# Fitting a nanobody to a DUF2147 protein

The target is a DUF2147 domain-containing protein from Bacteroidota, and the sequence used here may be a single domain of it.

Target sequence: MFLSLYSLFLCLFFQTSNFEGKWVSVDDETGIEKSIISLYVQNDKLYGKIEKLLQDGDKGKVCTNCKGSEKNQPIEGLLILKGLTKDGDSWTDGTILDPANGKEYDCTLTLNGPSKLKVRGFIGFSFLGRTQVWKRLE

The binder is a nanobody of 118 residues that starts as: QVKLEESGGGLVQAGGSLRLSCAASGRTSILRSMGWFRQTPGKERELVAAIILIDGSTHYADSVKGRFTISRDNAKSTVYLQMNSLKPEDTAVYYCAAGGLGRKNQYWGPGTQVTVSS

The site on the target combines strands and loops. The strands contribute Asp87, Thr92, Gly94, Thr95, Lys103, Glu104, Tyr105, Asp106 and Phe122, while the loops supply Asp93, Ile123, Gly124, Phe125, Phe127 and Leu128. Numbering runs sequentially along each chain and follows no antibody scheme.

All the structures here are models, so every effect on binding is a prediction rather than a measurement. Each step makes one mutation in one of the nanobody's binding loops, CDR1, CDR2 or CDR3, and compares the result with the current lead, the best design so far.

## 1. R32L

What happens when R32L replaces a charged CDR1 arginine with a hydrophobic leucine? Computed binding stays about the same. Neither the starting nanobody nor the mutant can be placed reliably on the target, so there are no trustworthy contacts to compare. The starting design remains the current lead.

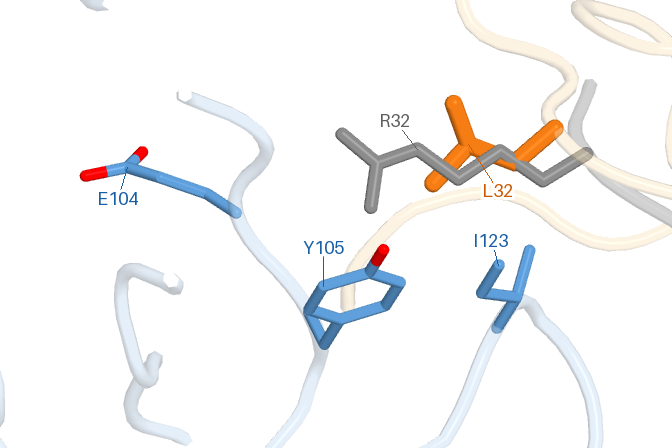
R32L is shown with the old side chain in gray, the new one in orange, and target residues Glu104, Tyr105 and Ile123 in blue. Only one of the repeated predictions is pictured each time, with dashes for its possible hydrogen bonds; some don't hold up in repeat predictions, and the text doesn't count them.

## 2. S57N

Does it matter if S57N exchanges a small hydroxyl in CDR2 for a larger amide? It makes little difference to computed binding. The binder's Ser57 has no dependable placement to judge from, and Asn57 forms no lasting contact with the target, so the amide may simply lack a partner. Serine stays.

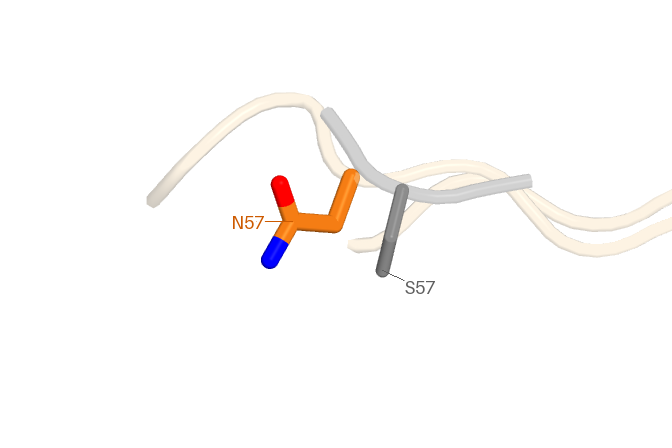
S57N is shown with no target residue near enough to draw.

## 3. G100N

How does CDR3 respond when G100N gives a glycine a polar side chain? Computed binding goes down, and the mutation is dropped. Glycine allows backbone shapes that other residues adopt less easily, which may matter here, but with both poses uncertain, contacts cannot explain the loss.

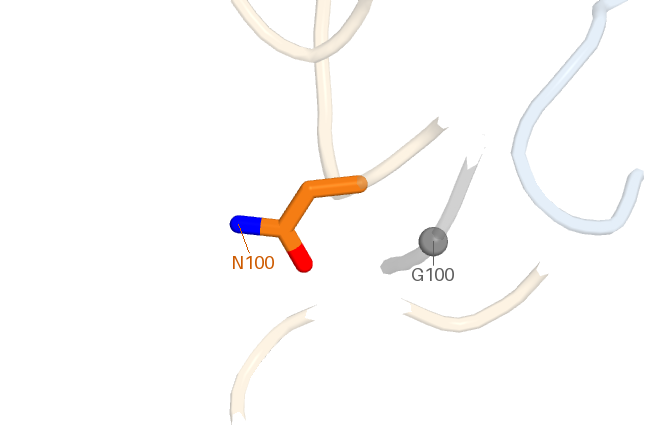
The close-up of G100N has no target residue within drawing range.

## 4. I54V

What comes of I54V, which shortens a branched CDR2 side chain by one carbon? Computed binding holds level, and the current lead is unchanged. Valine and isoleucine are chemically alike, which would fit the result, although neither version settles into a convincing position on the target.

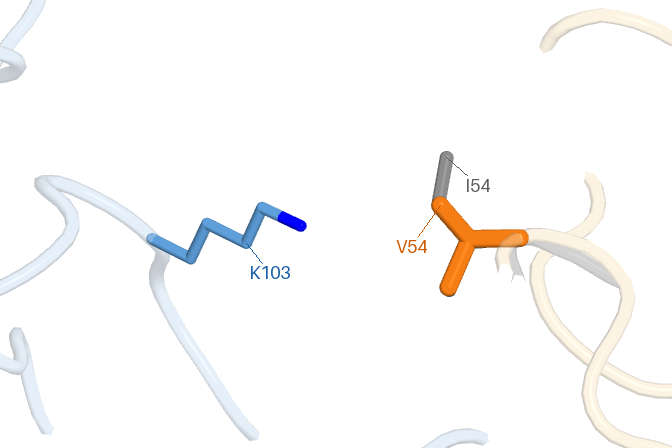
I54V appears beside target Lys103.

## 5. G102D

What if G102D puts a negative charge into CDR3? Down goes computed binding, so glycine is retained. Repulsion from the site's acidic residues is one possible cause, but it is only a guess, since neither complex is modeled with confidence.

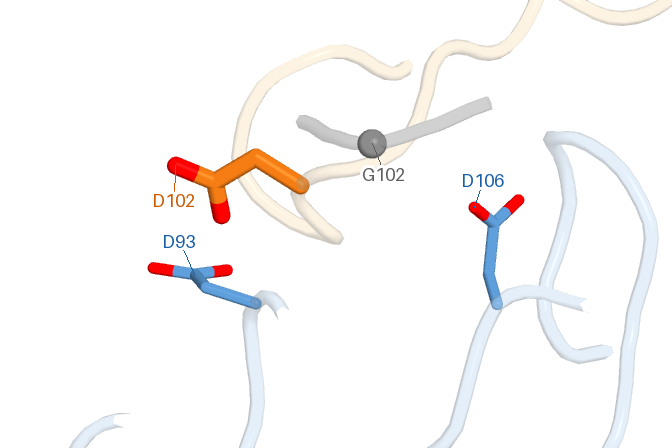
G102D is drawn with target Asp93 and Asp106.

## 6. G100F

How does an aromatic ring fare in CDR3, as G100F? It sends computed binding down and is discarded. Again, there are no reliable contacts before or after. Because both a polar and an aromatic replacement lose ground, the binder's position 100 may depend on glycine's small size or flexibility.

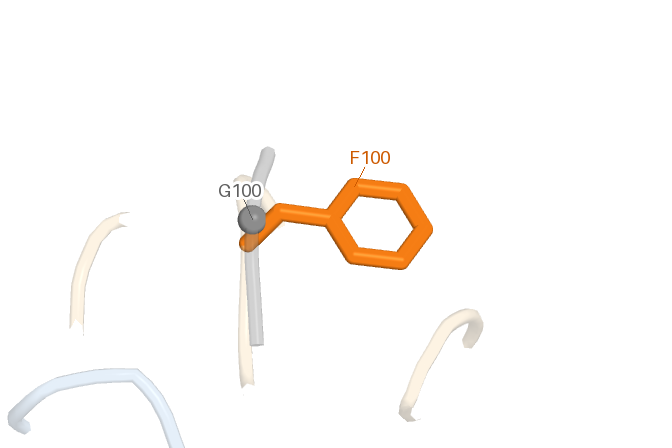
G100F is shown with the old binder laid onto the new pose and no target residue close enough to draw.

## 7. A50I

Does the extra hydrophobic bulk of A50I in CDR2 change anything? Computed binding barely moves, and alanine stays. A larger nonpolar side chain generally helps only when it has a surface to lie against, and neither of these uncertain poses establishes one.

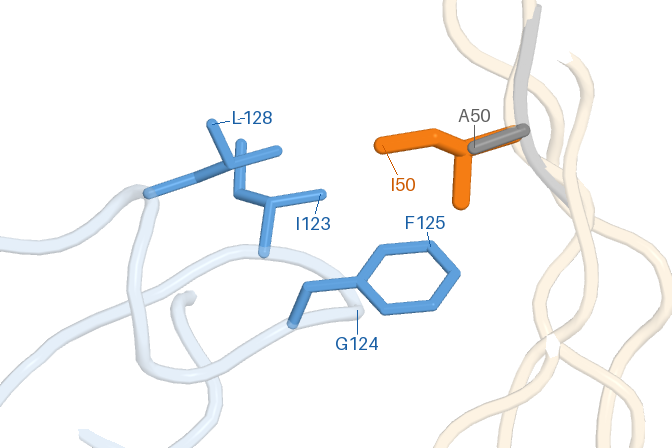
A50I is shown with target Ile123, Gly124, Phe125 and Leu128, with the old binder laid onto the new pose.

## 8. I52T

What follows when I52T makes a branched CDR2 residue smaller and more polar? There is no appreciable change in computed binding. The nanobody's placement is unresolved with either residue, so the result says little about what this position prefers. The starting design is still the current lead.

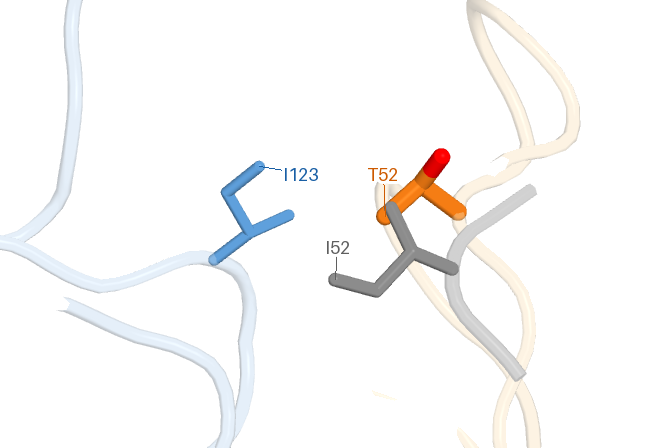
I52T appears next to target Ile123.

## 9. Q106R

What does Q106R do by turning a neutral CDR3 amide into a positively charged side chain? Computed binding goes up sharply, and the mutant becomes the current lead.

With glutamine, the nanobody has no well-defined pose. Now the binder's Arg106 forms a salt bridge with target Asp106, donates a hydrogen bond to the backbone of target Gly124, and rests against Gly124 and Phe125. Arginine combines long reach with a flat, charged tip rich in hydrogen-bond donors. It probably anchors the complex by engaging a strand and a loop of the target at once.

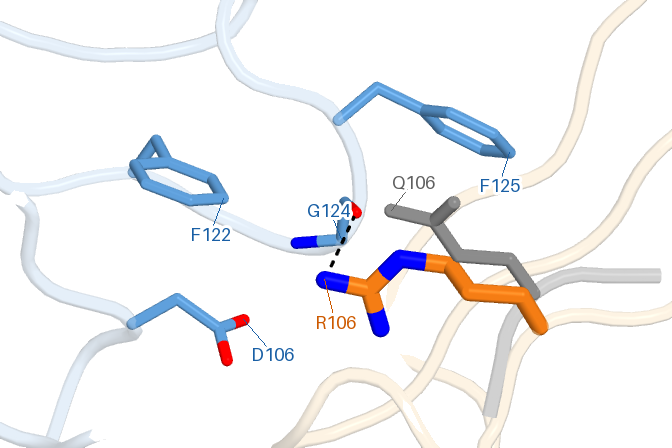
Q106R is shown among target Asp106, Phe122, Gly124 and Phe125.

## 10. L101Y

What is the effect of L101Y, which trades a CDR3 leucine for a larger aromatic residue? Computed binding goes down steeply, and leucine is kept. The binder's Leu101 nestles against target Thr95, Glu104, Tyr105 and Asp106, whereas the tyrosine mutant cannot be positioned with any certainty. A rigid ring may be too bulky for the space that leucine fills.

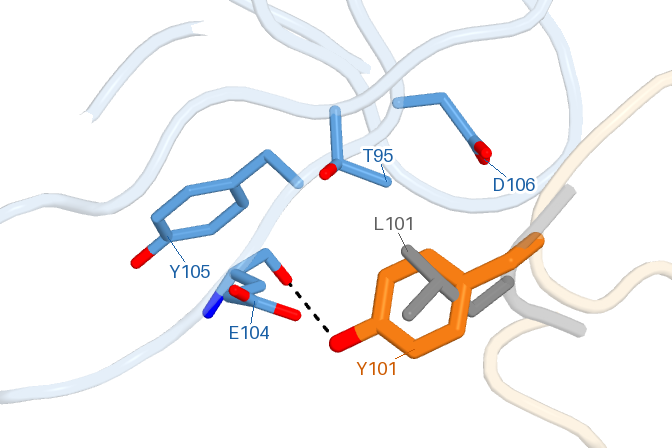
L101Y is drawn with target Thr95, Glu104, Tyr105 and Asp106.

## 11. R106E

And if R106E reverses a charge in CDR3? Computed binding goes a long way down. The binder's Arg106 pairs with target Asp106 and contacts Gly124 and Phe125, but with glutamate the pose becomes uncertain again. Glutamate would presumably repel the aspartate, and it cannot donate the hydrogen bond to the backbone. As neutral glutamine also does far less well, positive charge seems to matter, and arginine stays.

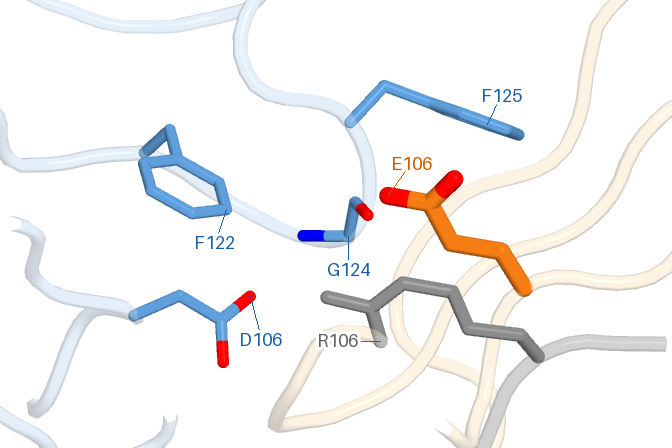
R106E appears with target Asp106, Phe122, Gly124 and Phe125.

## 12. I54W

Where does I54W take us, with the largest side chain placed in CDR2? Computed binding goes up, and the mutation joins Q106R in the current lead. The binder's Ile54 only grazes target Lys103, while Trp54 lies against Lys103, Tyr105 and Ile123. The broad indole ring appears to reach surface that isoleucine misses. That would also fit the neutral result for the shorter valine, though valine was tried before the pose was defined.

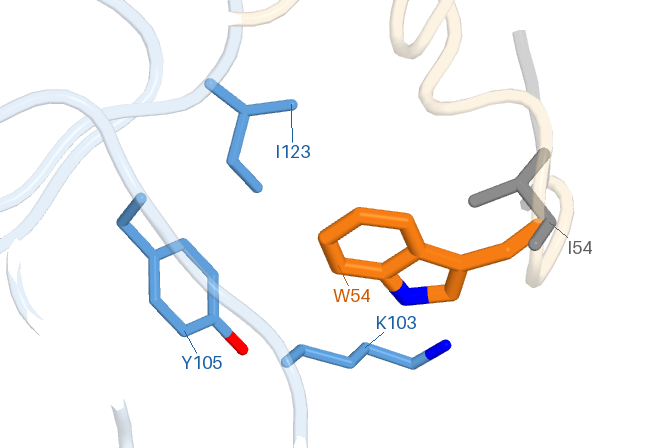
I54W is shown with target Lys103, Tyr105 and Ile123.

## 13. R32G

What happens when R32G removes a CDR1 side chain altogether? This takes computed binding down, so arginine remains. The binder's Arg32 makes a hydrogen bond to the backbone of target Glu104, while Gly32 merely brushes target Ile123. The lost bond or a looser loop could be responsible. Leucine cannot make that side-chain bond either, yet was neutral in step 1, perhaps because there was then no settled interface to disturb.

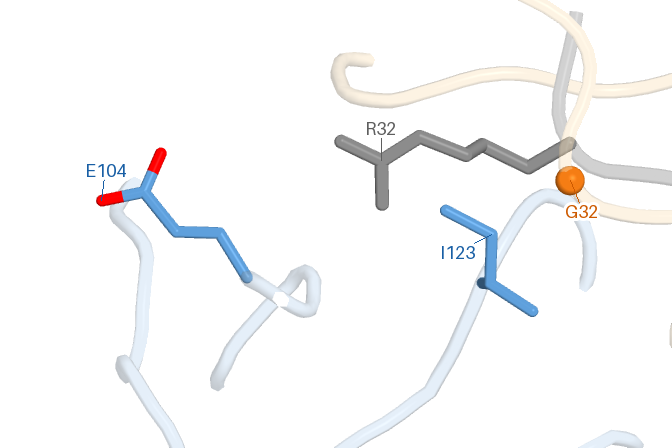
R32G is drawn beside target Glu104 and Ile123.

## 14. L101R

How does L101R fare, with a positive charge replacing a hydrophobic CDR3 residue? Computed binding goes down heavily, and the mutation is rejected.

The binder's Arg101 still touches target Thr95 and forms a salt bridge with Glu104, but it gives up leucine's packing against Tyr105 and Asp106. Other contacts shift too. Binder Arg103 gains a salt bridge with target Asp87 and a backbone hydrogen bond to target Asp93, while target Asp106 switches its salt bridge from binder Arg106 to binder Arg32. The new charge pairs apparently cannot make up for what is displaced. Taken with tyrosine, this suggests that the position needs leucine's compact, nonpolar shape.

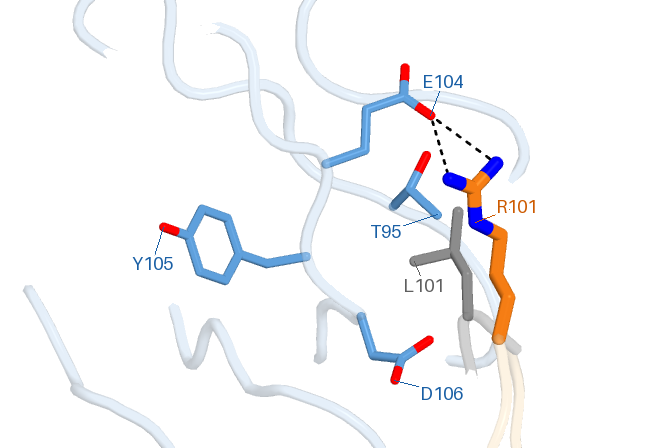
L101R appears among target Thr95, Glu104, Tyr105 and Asp106.

## 15. G102L

What if G102L gives a CDR3 glycine a hydrophobic side chain? Up goes computed binding, and the current lead now carries Q106R+I54W+G102L.

The binder's Gly102 offers only a backbone hydrogen bond to target Asp106. Leu102 preserves that bond and also covers target Gly94 and Thr95, while neighboring binder Arg103 gains a backbone hydrogen bond to target Asp93. Leucine probably seats the loop more closely on the strand, without the negative charge that may have counted against aspartate in step 5.

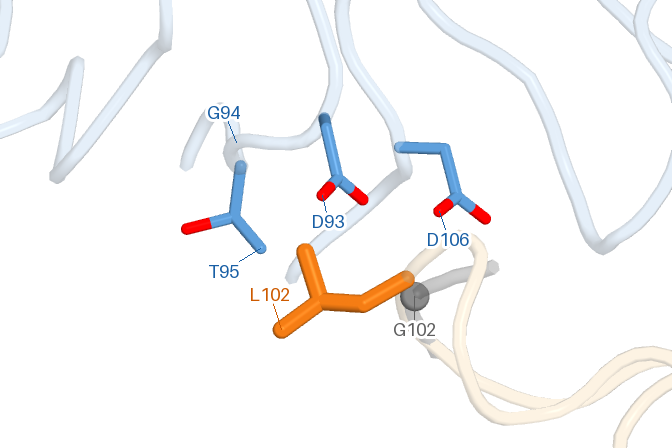
G102L is shown with target Asp93, Gly94, Thr95 and Asp106.

## 16. R103N

What comes of R103N, which puts a short, neutral amide in place of a CDR3 arginine? Computed binding is essentially unchanged, and the current lead stands. The binder's Arg103 forms salt bridges with target Asp87 and Asp93. Asn103 loses these but retains the backbone hydrogen bond and the packing with Asp93. The bridges seem to add little, perhaps because pairing charges barely repays the cost of removing their water.

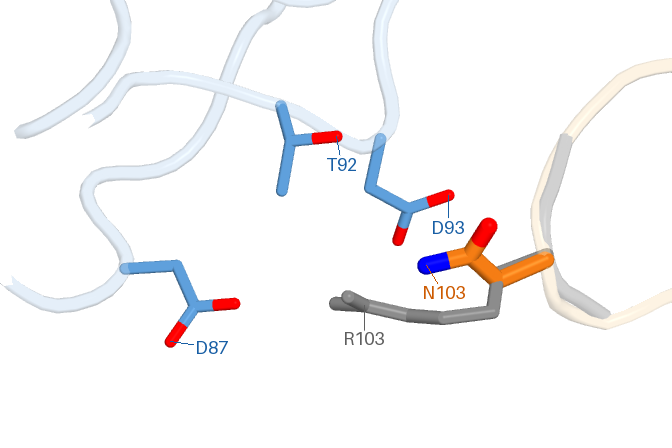
R103N is drawn with target Asp87, Thr92 and Asp93.

## 17. L102R

Does it matter if L102R makes a nonpolar CDR3 residue longer and charged? Computed binding comes out about even, so leucine stays. Like Leu102, the binder's Arg102 lies over target Gly94 and Thr95 and bonds through its backbone to target Asp106. It adds a hydrogen bond to the backbone of target Asp93, but also brings its charge near the positive target Lys45. These effects may cancel, leaving the shared packing as the useful feature.

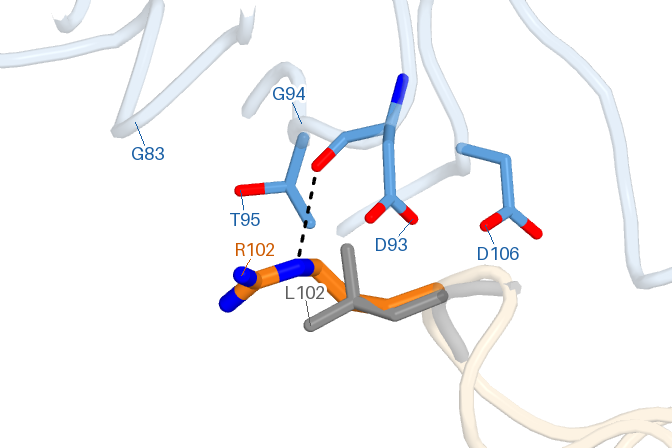
L102R appears with target Gly83, Asp93, Gly94, Thr95 and Asp106.

## 18. R103K

What does R103K do by keeping a positive charge in CDR3 but changing the group that carries it? Computed binding stays roughly where it is, and arginine is retained. The binder's Lys103 lacks arginine's salt bridges to target Asp87 and Asp93, yet still touches Asp93 and bonds to it through the backbone. Elsewhere, binder His59 loses contact with target Leu128, at no evident net cost. As with asparagine, the contacts that survive at position 103 appear to be sufficient.

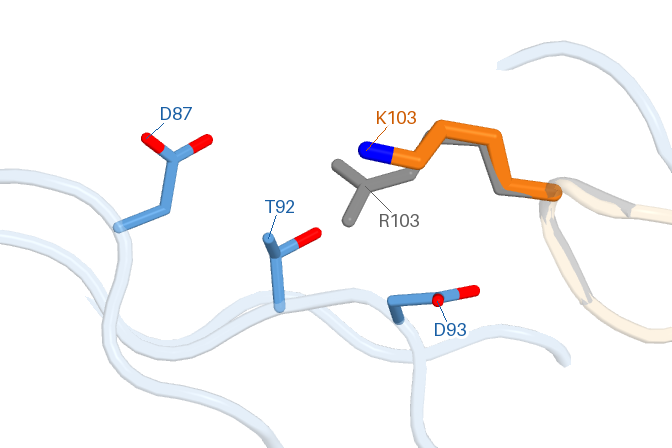
R103K is shown beside target Asp87, Thr92 and Asp93.

## The resulting design

The best design overall is I54W+G102L+Q106R. Its computed binding is far above that of the starting nanobody, and its interface is predicted with confidence.

Its sequence is: QVKLEESGGGLVQAGGSLRLSCAASGRTSILRSMGWFRQTPGKERELVAAIILWDGSTHYADSVKGRFTISRDNAKSTVYLQMNSLKPEDTAVYYCAAGGLLRKNRYWGPGTQVTVSS

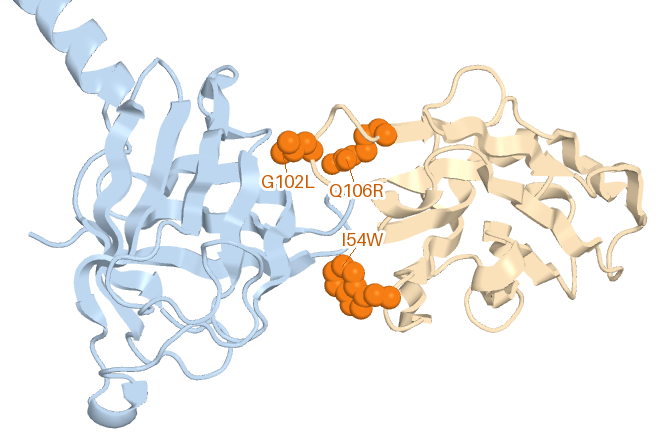
The whole final complex is shown with the target in pale blue, the binder in pale orange, and the side chains of I54W+G102L+Q106R as orange spheres.

## What this target wants from a binder

Above all, the predictions favor arginine at binder position 106, linking target Asp106 to the loop at Gly124 and Phe125, and leucine at binder position 101, fitted against target Thr95, Tyr105 and Asp106. At binder position 102 they favor a side chain that covers target Gly94 and Thr95, with leucine and arginine serving about equally. Binder position 103 accepts arginine, lysine or asparagine, all of which keep a backbone hydrogen bond to target Asp93.

Outside CDR3, the models prefer tryptophan at binder position 54, spanning target Lys103, Tyr105 and Ile123, and arginine over glycine at binder position 32, where it reaches the backbone of target Glu104.

The target's hydrophobic loop meets mostly nonpolar partners. Binder Phe37 and Leu47, both in the framework, contact target Phe127, and binder Ala50 and His59 touch both Phe127 and Leu128. Binder Ala97 meets target Phe125, while target Ile123 lies against binder Ile52 and makes a backbone hydrogen bond with binder Ser33. These contacts appear in the final model, but no step isolates their value in a well-defined pose.

The predictions argue against glutamate or glutamine at binder position 106, tyrosine or arginine at 101, and glycine at 32. They also disfavor aspartate at 102 and asparagine or phenylalanine in place of Gly100, though without a reliable structure to say why. Beyond the Arg106 anchor, they favor close packing and backbone hydrogen bonds over additional salt bridges.